Designing a minibinder against ribose-phosphate pyrophosphokinase

The target is ribose-phosphate pyrophosphokinase from an unclassified Pseudoalteromonas.

Target sequence: MLLDWLFSKQCPCCQSALINTQGLCAHCLYDFPLFCVNQGNLLFRPDINRIITLKNCDGLFACGWYQGWLQTWLSDYKFHHRTYLKQILKQLIHYQMLQFWQSNYFMPDICFFMPLSQTRYIRRGYNQVAQTWLPSIKPYTHISLGLTRIKTTKPQSELSKKQRKDNVKNAFLVQEDIKDKKVAIIDDVITTGSTMSAAAQACIHAGAAQVWAFSTALTPLNAQ

Starting binder sequence: MEEELINKLAREAFIALIAFIADTVDDPEYGEAILDVAGRIYRYFLRAGKLSEKSKKRLKEMLDDTLELIEIFAKGDKEKTIELAQKLIEKYQ

Predicted starting complex, target first:
């Protein structure tokens, strides 16, 4: 109770008092190491394109590198569900999405949330990504739950190397009419891009005109 | 996307890539990523809307100029890379 109150009343980066808000103070938000998204498509950056492979994606939006404070908050949010962490992530995503919408590079007709890896574990992680992203996207686009993983009764540890490779490539089902639509797929962290590429492939096969990857963070090379 | 906006954004994207090439002349490991990005810019804007034949020709010219710069970059001629990059940025502004 007291610790939660203290975190809700102070900027987590500089510890300045917050007035009628949660998250970062304006100074720390402005100086936070975020990507410059007003240039539009992050796939046009050779430093990003060199380390993250996004097949079947026409573009990429993301907030920042999965390191430092952002890494801590995303990791901790997954396991602890603390309200102030959700508000910080919502604030960062909102700040970046406003600038991205103004770039005019892309506006999705439909957004999907990346389903987590299979089975009963998926449902909790799905809610966490949605809770941080919804305020920034719900006013502007249609949100669908129609991207799902193909269920299996076998853990991936029991599959052969070929079966694991084929399973990733065919792991997604699109249960939404997306023919000729501009689609965004939303995830919290993109590492190598293989999962996002497989989800994008499913959307392209279902007839999407464009597919963009949207992510809160990207994993830098030294963390891979 | 409207043709005039496509032409503006494509020009800005190629200028940014050309500037990146000049800033990284000491890092030849970027070569394949730079080449891939040049292709991504071209394909994205070619498909972003309906372009006149004049605009398609202009888009192809920017790609071809950038590919020439990439070739010089890959040969390791740092002075010519910087010189051509500056010339191309002036050409497209």
């Amino acid at each position: 109770m007291l610790l939660d109150w203290l975190f809700s009343k102070q900027c987590p980066c500089c510890q300045s008092a917050l007035i009628n808000t949660q998250g970062l103070c304006a100074h720390c938000l402005y100086d936070f190491p975020l990507f410059c998204v007003n240039q539009g498509n992050l796939l046009f950056r050779p430093d990003i394109n060199r380390i993250i492979t996004l097949k079947n994606c026409d573009g990429l939006f993301a907030c920042g590198w999965y390191q430092g404070w952002l890494q801590t908050w995303l990791s901790d949010y997954k396991f602890h569900h603390r309200t102030y962490l959700k508000q910080i992530l919502k604030q960062l995503i909102h700040y970046q999405m406003l600038q991205f919408w103004q770039s005019n590079y892309f506006m999705p007709d439909i957004c999907f949330f990346m389903p987590l890896s299979q089975t009963r574990y998926i449902r909790r992680g799905y809610n966490q990504v949605a809770q941080t992203w919804l305020p920034s996207i719900k006013p502007y686009t249609h949100i669908s739950l129609g991207l799902t993983r193909i269920k299996t009764t076998k853990p991936q540890s029991e599959l052969s190397k070929k079966q694991r490779k084929d399973n990733v490539k065919n792991a997604f089902l699109v249960q939404e009419d997306i023919k000729d639509k501009k689609v965004a797929i939303i995830d919290d962290v993109i590492t190598t891009g293989s999962t996002m590429s497989a989800a994008a492939q499913a959307c392209i096969h279902a007839g999407a005109a464009q597919v963009w990857a949207f992510s809160t963070a990207l994993t830098p090379l030294n963390a891979q | 996307m409207e043709e005039e906006l496509i032409n503006k954004l494509a020009r800005e994207a190629f200028i940014a890539l050309i500037a990146f090439i000049a800033d990284t002349v000491d890092d030849p490991e970027y070569g394949e990523a730079i080449l891939d990005v040049a292709g991504r810019i071209y394909r994205y804007f070619l498909r972003a809307g309906k372009l006149s034949e004049k605009s398609k020709k202009r888009l192809k010219e920017m790609l071809d100029d950038t590919l020439e710069l990439i070739e010089i970059f890959a040969k390791g001629d740092k002075e010519k890379t910087i010189e051509l990059a500056q010339k191309l940025i002036e050409k497209y502004q």

All structures and outcomes described here are computed predictions, plausible but not confirmed by measurement.

1. Q: The binder's Asp36, in helix 2, hydrogen-bonds to the target's Asn49. What does Asp36→Glu do? A: Predicted binding is much weaker, and the mutant cannot be placed reliably on the target. Glutamate keeps the charge but adds a methylene group, so the hydrogen bond may depend on aspartate's shorter reach. The starting design remains the running best.

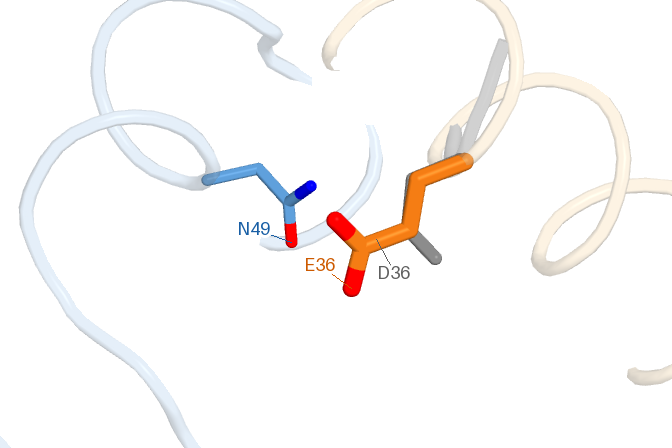
Asp36→Glu overlaid on the earlier pose, with the old side chain in gray, the new one in orange and the target's Asn49 in blue. Throughout, dashed lines are the polar contacts of just the one model drawn; the text goes by what most predictions agree on, which may be fewer bonds.

2. Q: Farther along helix 2, the binder's Arg47 forms a salt bridge with the target's Asp58. How does Arg47→Asp fare? A: It makes predicted binding much weaker, leaving no dependable binding arrangement. A likely reason is that the new carboxylate would face another on the target, turning attraction into repulsion.

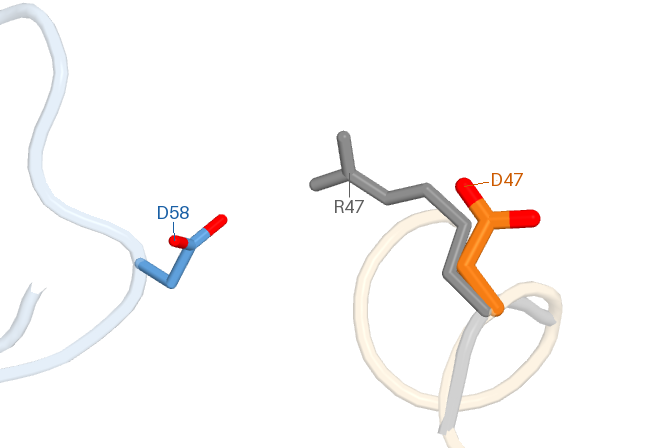
Arg47→Asp overlaid on the earlier pose, beside the target's Asp58.

3. Q: In binder helix 1, Leu5 touches the target's Asn104, and Ala13 rests against the target's Phe44. What follows from Leu5→His/Ala13→Ile? A: Predicted binding is far weaker, and the binder's position becomes uncertain. Branched isoleucine may crowd a spot that suits alanine, or the more polar histidine may replace leucine poorly. The two effects cannot be separated here.

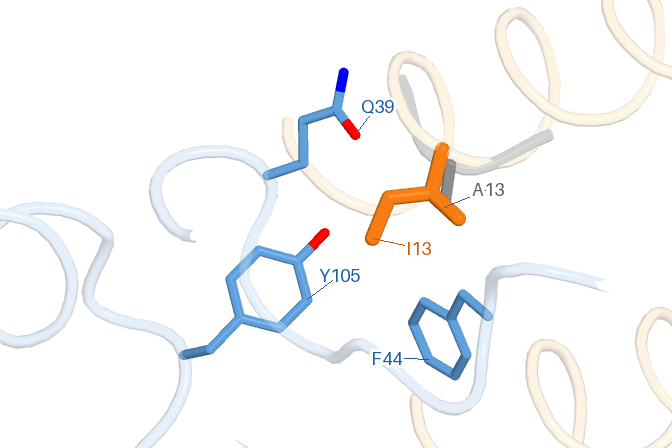
Ala13→Ile overlaid on the earlier pose, near the target's Gln39, Phe44 and Tyr105.

4. Q: Glu29, in binder helix 2, makes a salt bridge with the target's Arg50. What happens with Glu29→Arg? A: Predicted binding is stronger, and this mutant becomes the running best. The new arginine sits near Arg50, a pairing of positive charges that would normally be unfavorable. Elsewhere, the binder's Tyr44 gains contact with the target's Asp58, while the binder's Arg40 loses a hydrogen bond to the target's Asn49. These contacts do not readily explain the gain.

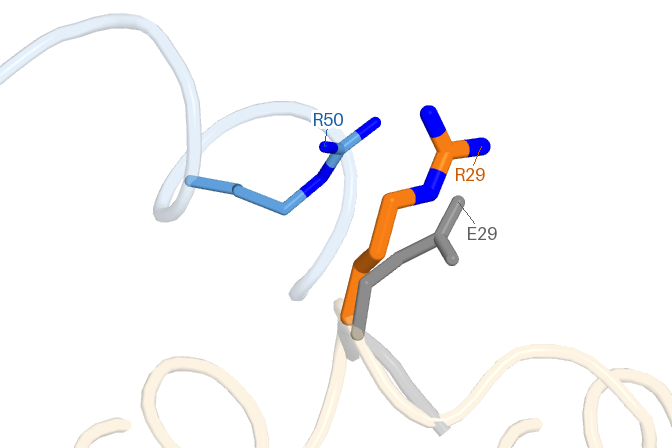
Glu29→Arg beside the target's Arg50.

5. Q: Phe20, in binder helix 1, lies against the target's Pro46 and Asp47. Tyr44, in binder helix 2, touches the target's Phe44, Asp58, Tyr105 and Trp212 and hydrogen-bonds to the Tyr105 backbone. What does Phe20→His/Tyr44→Ser do? A: The pair gives much weaker predicted binding. Histidine still meets Pro46, but serine reaches only Phe44, and the binder's Met1 loses touch with Tyr105. Lost aromatic packing probably contributes, though this mutant alone cannot divide the blame.

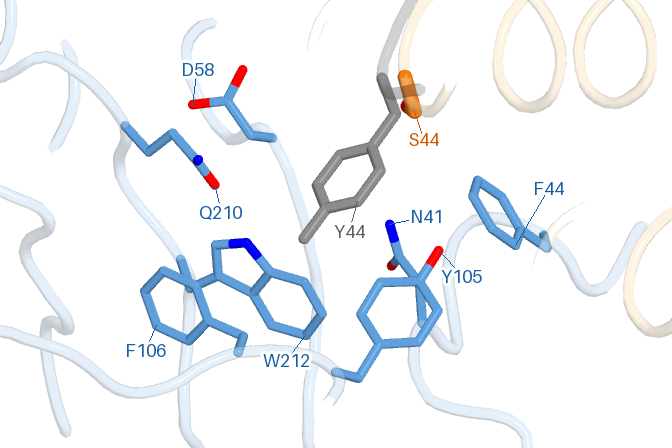
Tyr44→Ser among target residues including Phe44, Asp58, Tyr105 and Trp212.

6. Q: In helix 2, the binder's Tyr30 contacts the target's Pro46, Asp47 and Arg50. The binder's Arg40 lies along the target's Leu43 and Phe44 and hydrogen-bonds to the target backbone at Leu54 and Cys57. How does Tyr30→Ile/Arg40→Trp turn out? A: Predicted binding is far weaker, with no trustworthy placement of the binder. Tryptophan probably cannot reproduce arginine's hydrogen bonds, and isoleucine may cover less surface than tyrosine. Either mutation could be responsible.

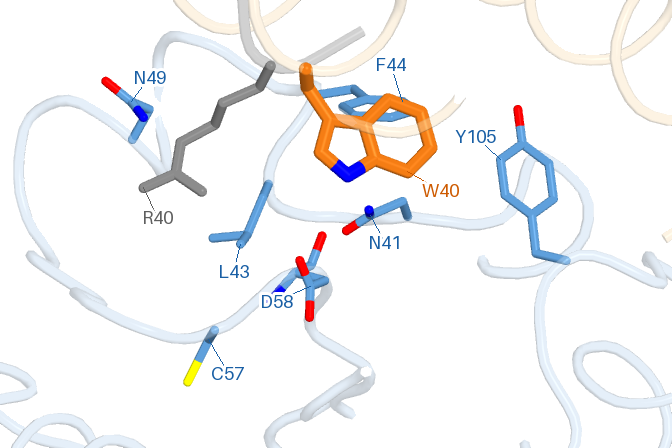
Arg40→Trp overlaid on the earlier pose, near target residues including Leu43, Phe44, Asn49 and Cys57.

7. Q: The binder's Tyr44 sits among the target's Phe44, Asp58, Tyr105 and Trp212. What is the effect of Tyr44→Ile? A: Much weaker binding is predicted. Isoleucine keeps contact with Phe44 and Asp58 but loses Trp212 and Tyr105, including the backbone hydrogen bond. The binder's Met1 and Arg40 also part from the target's Tyr105 and Phe44, respectively. Hydrophobicity alone appears insufficient without tyrosine's reach and hydroxyl group.

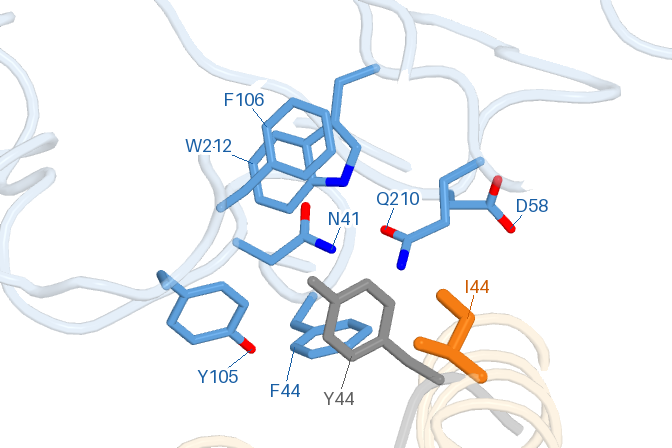
Tyr44→Ile among target residues including Phe44, Asp58, Tyr105 and Trp212.

8. Q: The binder's Tyr44 hydrogen-bonds to the target's Tyr105 backbone, and the binder's Arg47 pairs with the target's Asp58. What comes of Tyr44→Trp/Arg47→Lys? A: Predicted binding is weaker. Tryptophan touches the target's Phe44, Asp58 and Tyr105, but misses Trp212 and hydrogen-bonds to the Asp58 backbone instead. Lysine finds no lasting partner, and the binder's Asp36 loses its bond to the target's Asn49. Each mutation preserves side-chain class, so altered geometry is a plausible cause.

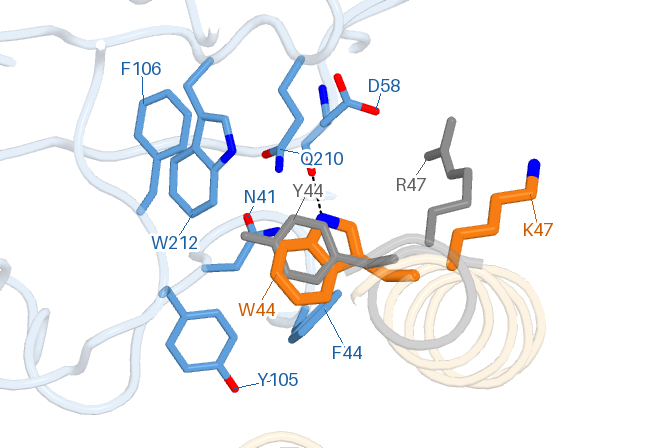
Tyr44→Trp/Arg47→Lys near target residues including Phe44, Asp58, Tyr105 and Trp212.

9. Q: In binder helix 2, Ala33 touches the target's Pro46, Asn49 and Arg50, and its neighbor Ile34 touches the same proline. What does Ala33→Lys/Ile34→Val do? A: This mutant has weaker predicted binding. Valine retains Pro46, while lysine contacts only Asn49 and Arg50. The binder also loses its Asp36 hydrogen bond and its Arg47 salt bridge. A long, positive side chain may fit poorly beside Arg50, but the valine could contribute too.

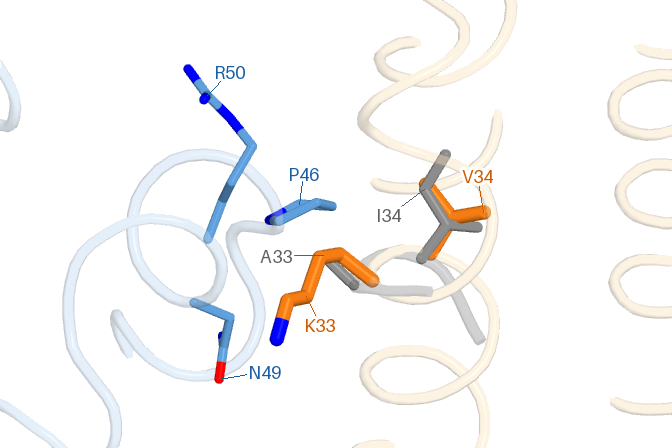
Ala33→Lys/Ile34→Val beside the target's Pro46, Asn49 and Arg50.

10. Q: In the running best, the binder's Arg47 forms a salt bridge with the target's Asp58. How does Arg47→His compare? A: Predicted binding is about the same, so arginine stays. Histidine makes no persistent contact with the target, which suggests that the salt bridge is dispensable. The damage in mutant 2 therefore more likely comes from adding a negative charge than from removing the bridge.

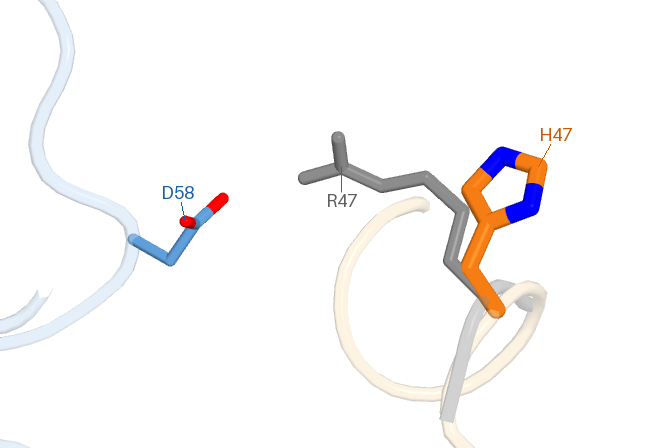
Arg47→His beside the target's Asp58.

11. Q: The binder's Phe20 rests on the target's Pro46 and Asp47. What happens with Phe20→Ile? A: Predicted binding becomes much weaker, and no reliable complex emerges. Flat aromatic rings often stack well against proline, and the shorter, branched isoleucine probably cannot offer the same surface.

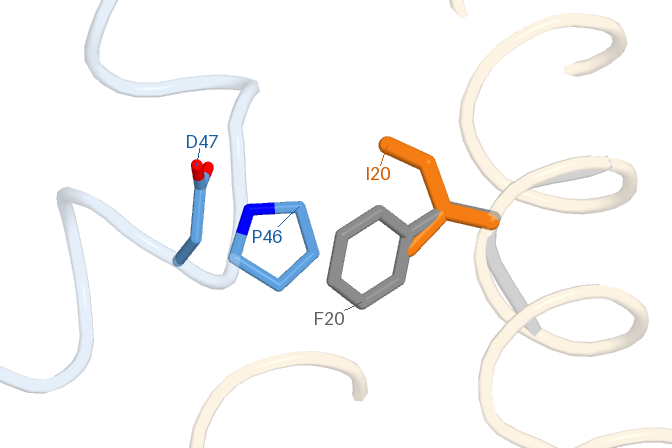
Phe20→Ile overlaid on the earlier pose, beside the target's Pro46 and Asp47.

12. Q: The binder's Tyr44 spans the target's Phe44, Asp58, Tyr105 and Trp212. What does Tyr44→Ser do by itself? A: Weaker binding is predicted. Serine touches only Phe44, and the binder's Arg47 loses its salt bridge. The drop is smaller than in mutant 5, suggesting that Phe20→His adds harm there. Losing tyrosine's packing and hydrogen bond probably hurts both serine and isoleucine, but the contacts do not explain why isoleucine fares worse.

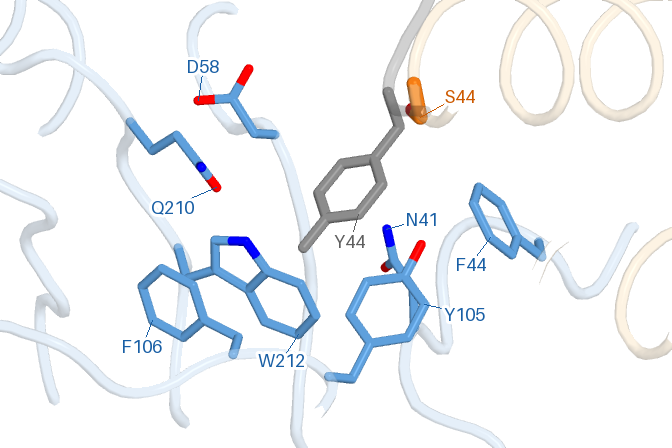
Tyr44→Ser with nearby target residues, including Phe44, Asp58, Tyr105 and Trp212.

13. Q: The binder's Ile34 leans against the target's Pro46. What is the result of Ile34→Arg? A: Predicted binding is essentially unchanged, and the mutation is not carried forward. Arginine only grazes Pro46, so close packing from this position seems to matter little.

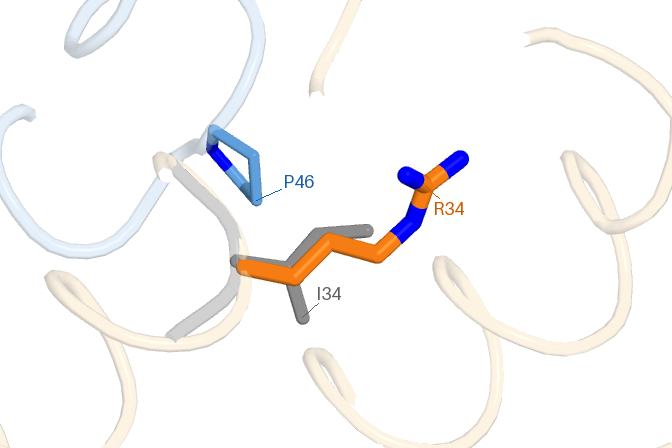
Ile34→Arg beside the target's Pro46.

14. Q: The binder's Arg29 lies near the target's Arg50, which is also positive. How does Arg29→Leu fare? A: It leaves predicted binding far weaker, with the binder's placement unresolved. Removing an apparent repulsion brings no benefit here. This position may be exposed to water and prefer a charged side chain, as both glutamate and arginine support a defined complex.

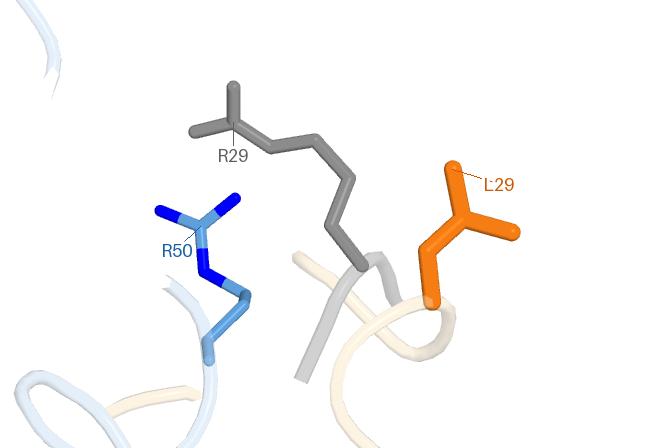
Arg29→Leu overlaid on the earlier pose, beside the target's Arg50.

15. Q: Leu9, in binder helix 1, touches the target's Tyr105, while the binder's Arg29 sits near the target's Arg50. What follows from Leu9→Val/Arg29→His? A: Predicted binding is much weaker. Valine still reaches Tyr105, histidine has no stable target contact, and the binder's Ala33 slips off the target's Pro46. A mostly neutral histidine faring poorly would fit a preference for charge at position 29, although the shorter valine may share the responsibility.

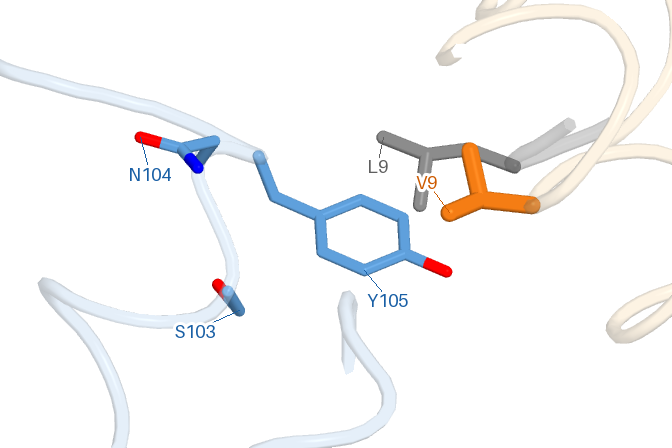
Leu9→Val near the target's Ser103, Asn104 and Tyr105.

16. Q: The binder's Arg29 neighbors the target's Arg50, while Leu35, also in binder helix 2, has no consistent target contact. What does Arg29→Glu/Leu35→Lys do? A: Stronger binding is predicted, making this mutant the running best. The restored glutamate only brushes Arg50, and lysine makes no lasting contact. Because position 29 has reverted, Leu35→Lys is the sole difference from the starting design and accounts for the gain over it. The contacts do not show why; lysine may favor the helix or improve the binder's surface charge.

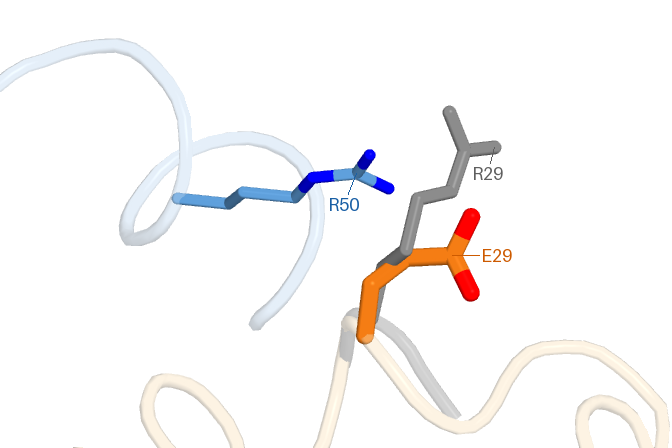
Arg29→Glu beside the target's Arg50.

17. Q: Leu63, in binder helix 3, makes no regular contact with the target. What comes of Leu63→Phe? A: Predicted binding stays about level, and leucine is kept. Phenylalanine does not engage the target either, so the binder seems to accommodate the larger side chain without consequence for the interface.

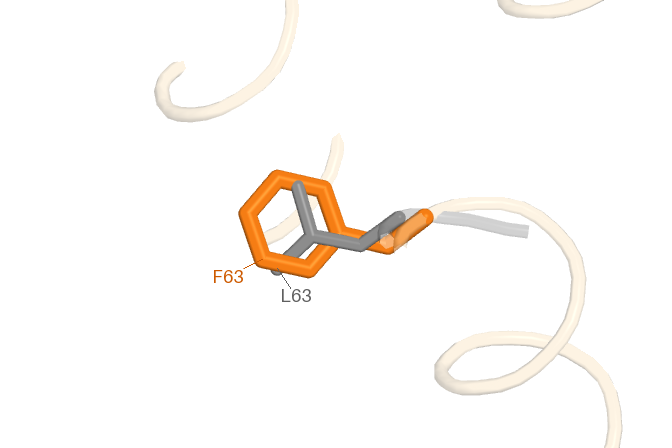
Leu63→Phe, with no target residue close enough to be drawn.

18. Q: In helix 2, the binder's Val37 contacts the target's Phe44, Pro46 and Asn49. The binder's Arg40 touches the target's Leu43 and Phe44 and bonds to the target backbone at Leu54 and Cys57. How does Val37→Ser/Arg40→Leu turn out? A: Predicted binding is far weaker. Serine touches Phe44 and Pro46 and hydrogen-bonds to Asn49 and the Phe44 backbone. Leucine keeps arginine's packing partners but not its backbone bonds, and the binder's Asp36 loses its bond to Asn49. The new hydrogen bonds apparently fail to repay these losses, though neither mutation is tested alone.

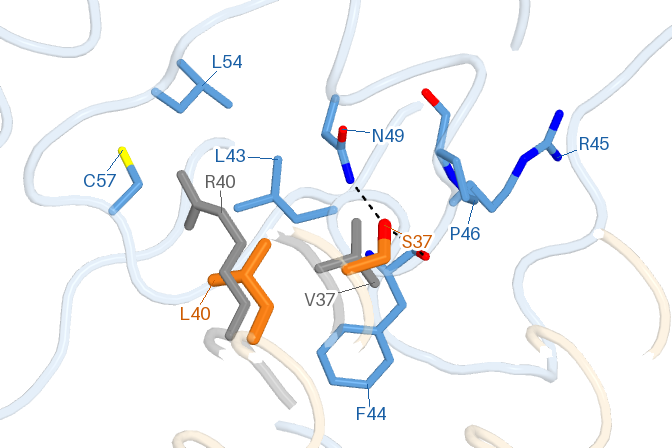
Val37→Ser/Arg40→Leu near target residues including Leu43, Phe44, Pro46, Asn49, Leu54 and Cys57.

The best design overall is mutant 16. It differs from the start only by Leu35→Lys, yet its predicted binding is much stronger, and its interface is modelled with confidence.

Final binder sequence: MEEELINKLAREAFIALIAFIADTVDDPEYGEAIKDVAGRIYRYFLRAGKLSEKSKKRLKEMLDDTLELIEIFAKGDKEKTIELAQKLIEKYQ

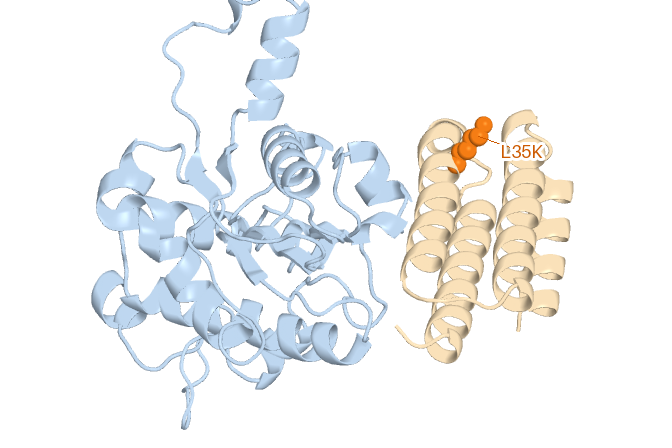
The whole final complex, with the target in pale blue, the binder in pale orange and the Leu35→Lys side chain as orange spheres.

The predictions favor a binder whose first two helices cover the target's Phe44, Pro46 and Tyr105 with nonpolar and aromatic side chains. The clearest preferences on the binder are tyrosine at 44, for aromatic packing and a backbone hydrogen bond; phenylalanine at 20, against the target's Pro46; and a short aspartate at 36, bonded to the target's Asn49. Paired mutations give less certain support for keeping the binder's Arg40, Val37 and Tyr30, and small alanines at 13 and 33.

Beyond that core, the predictions favor lysine at binder position 35 and a charged residue at 29, while tolerating arginine at 34, histidine at 47 and phenylalanine at 63. They argue against a negative charge at 47, leucine at 29, a longer acid at 36, and giving up the aromatic ring at 20 or 44.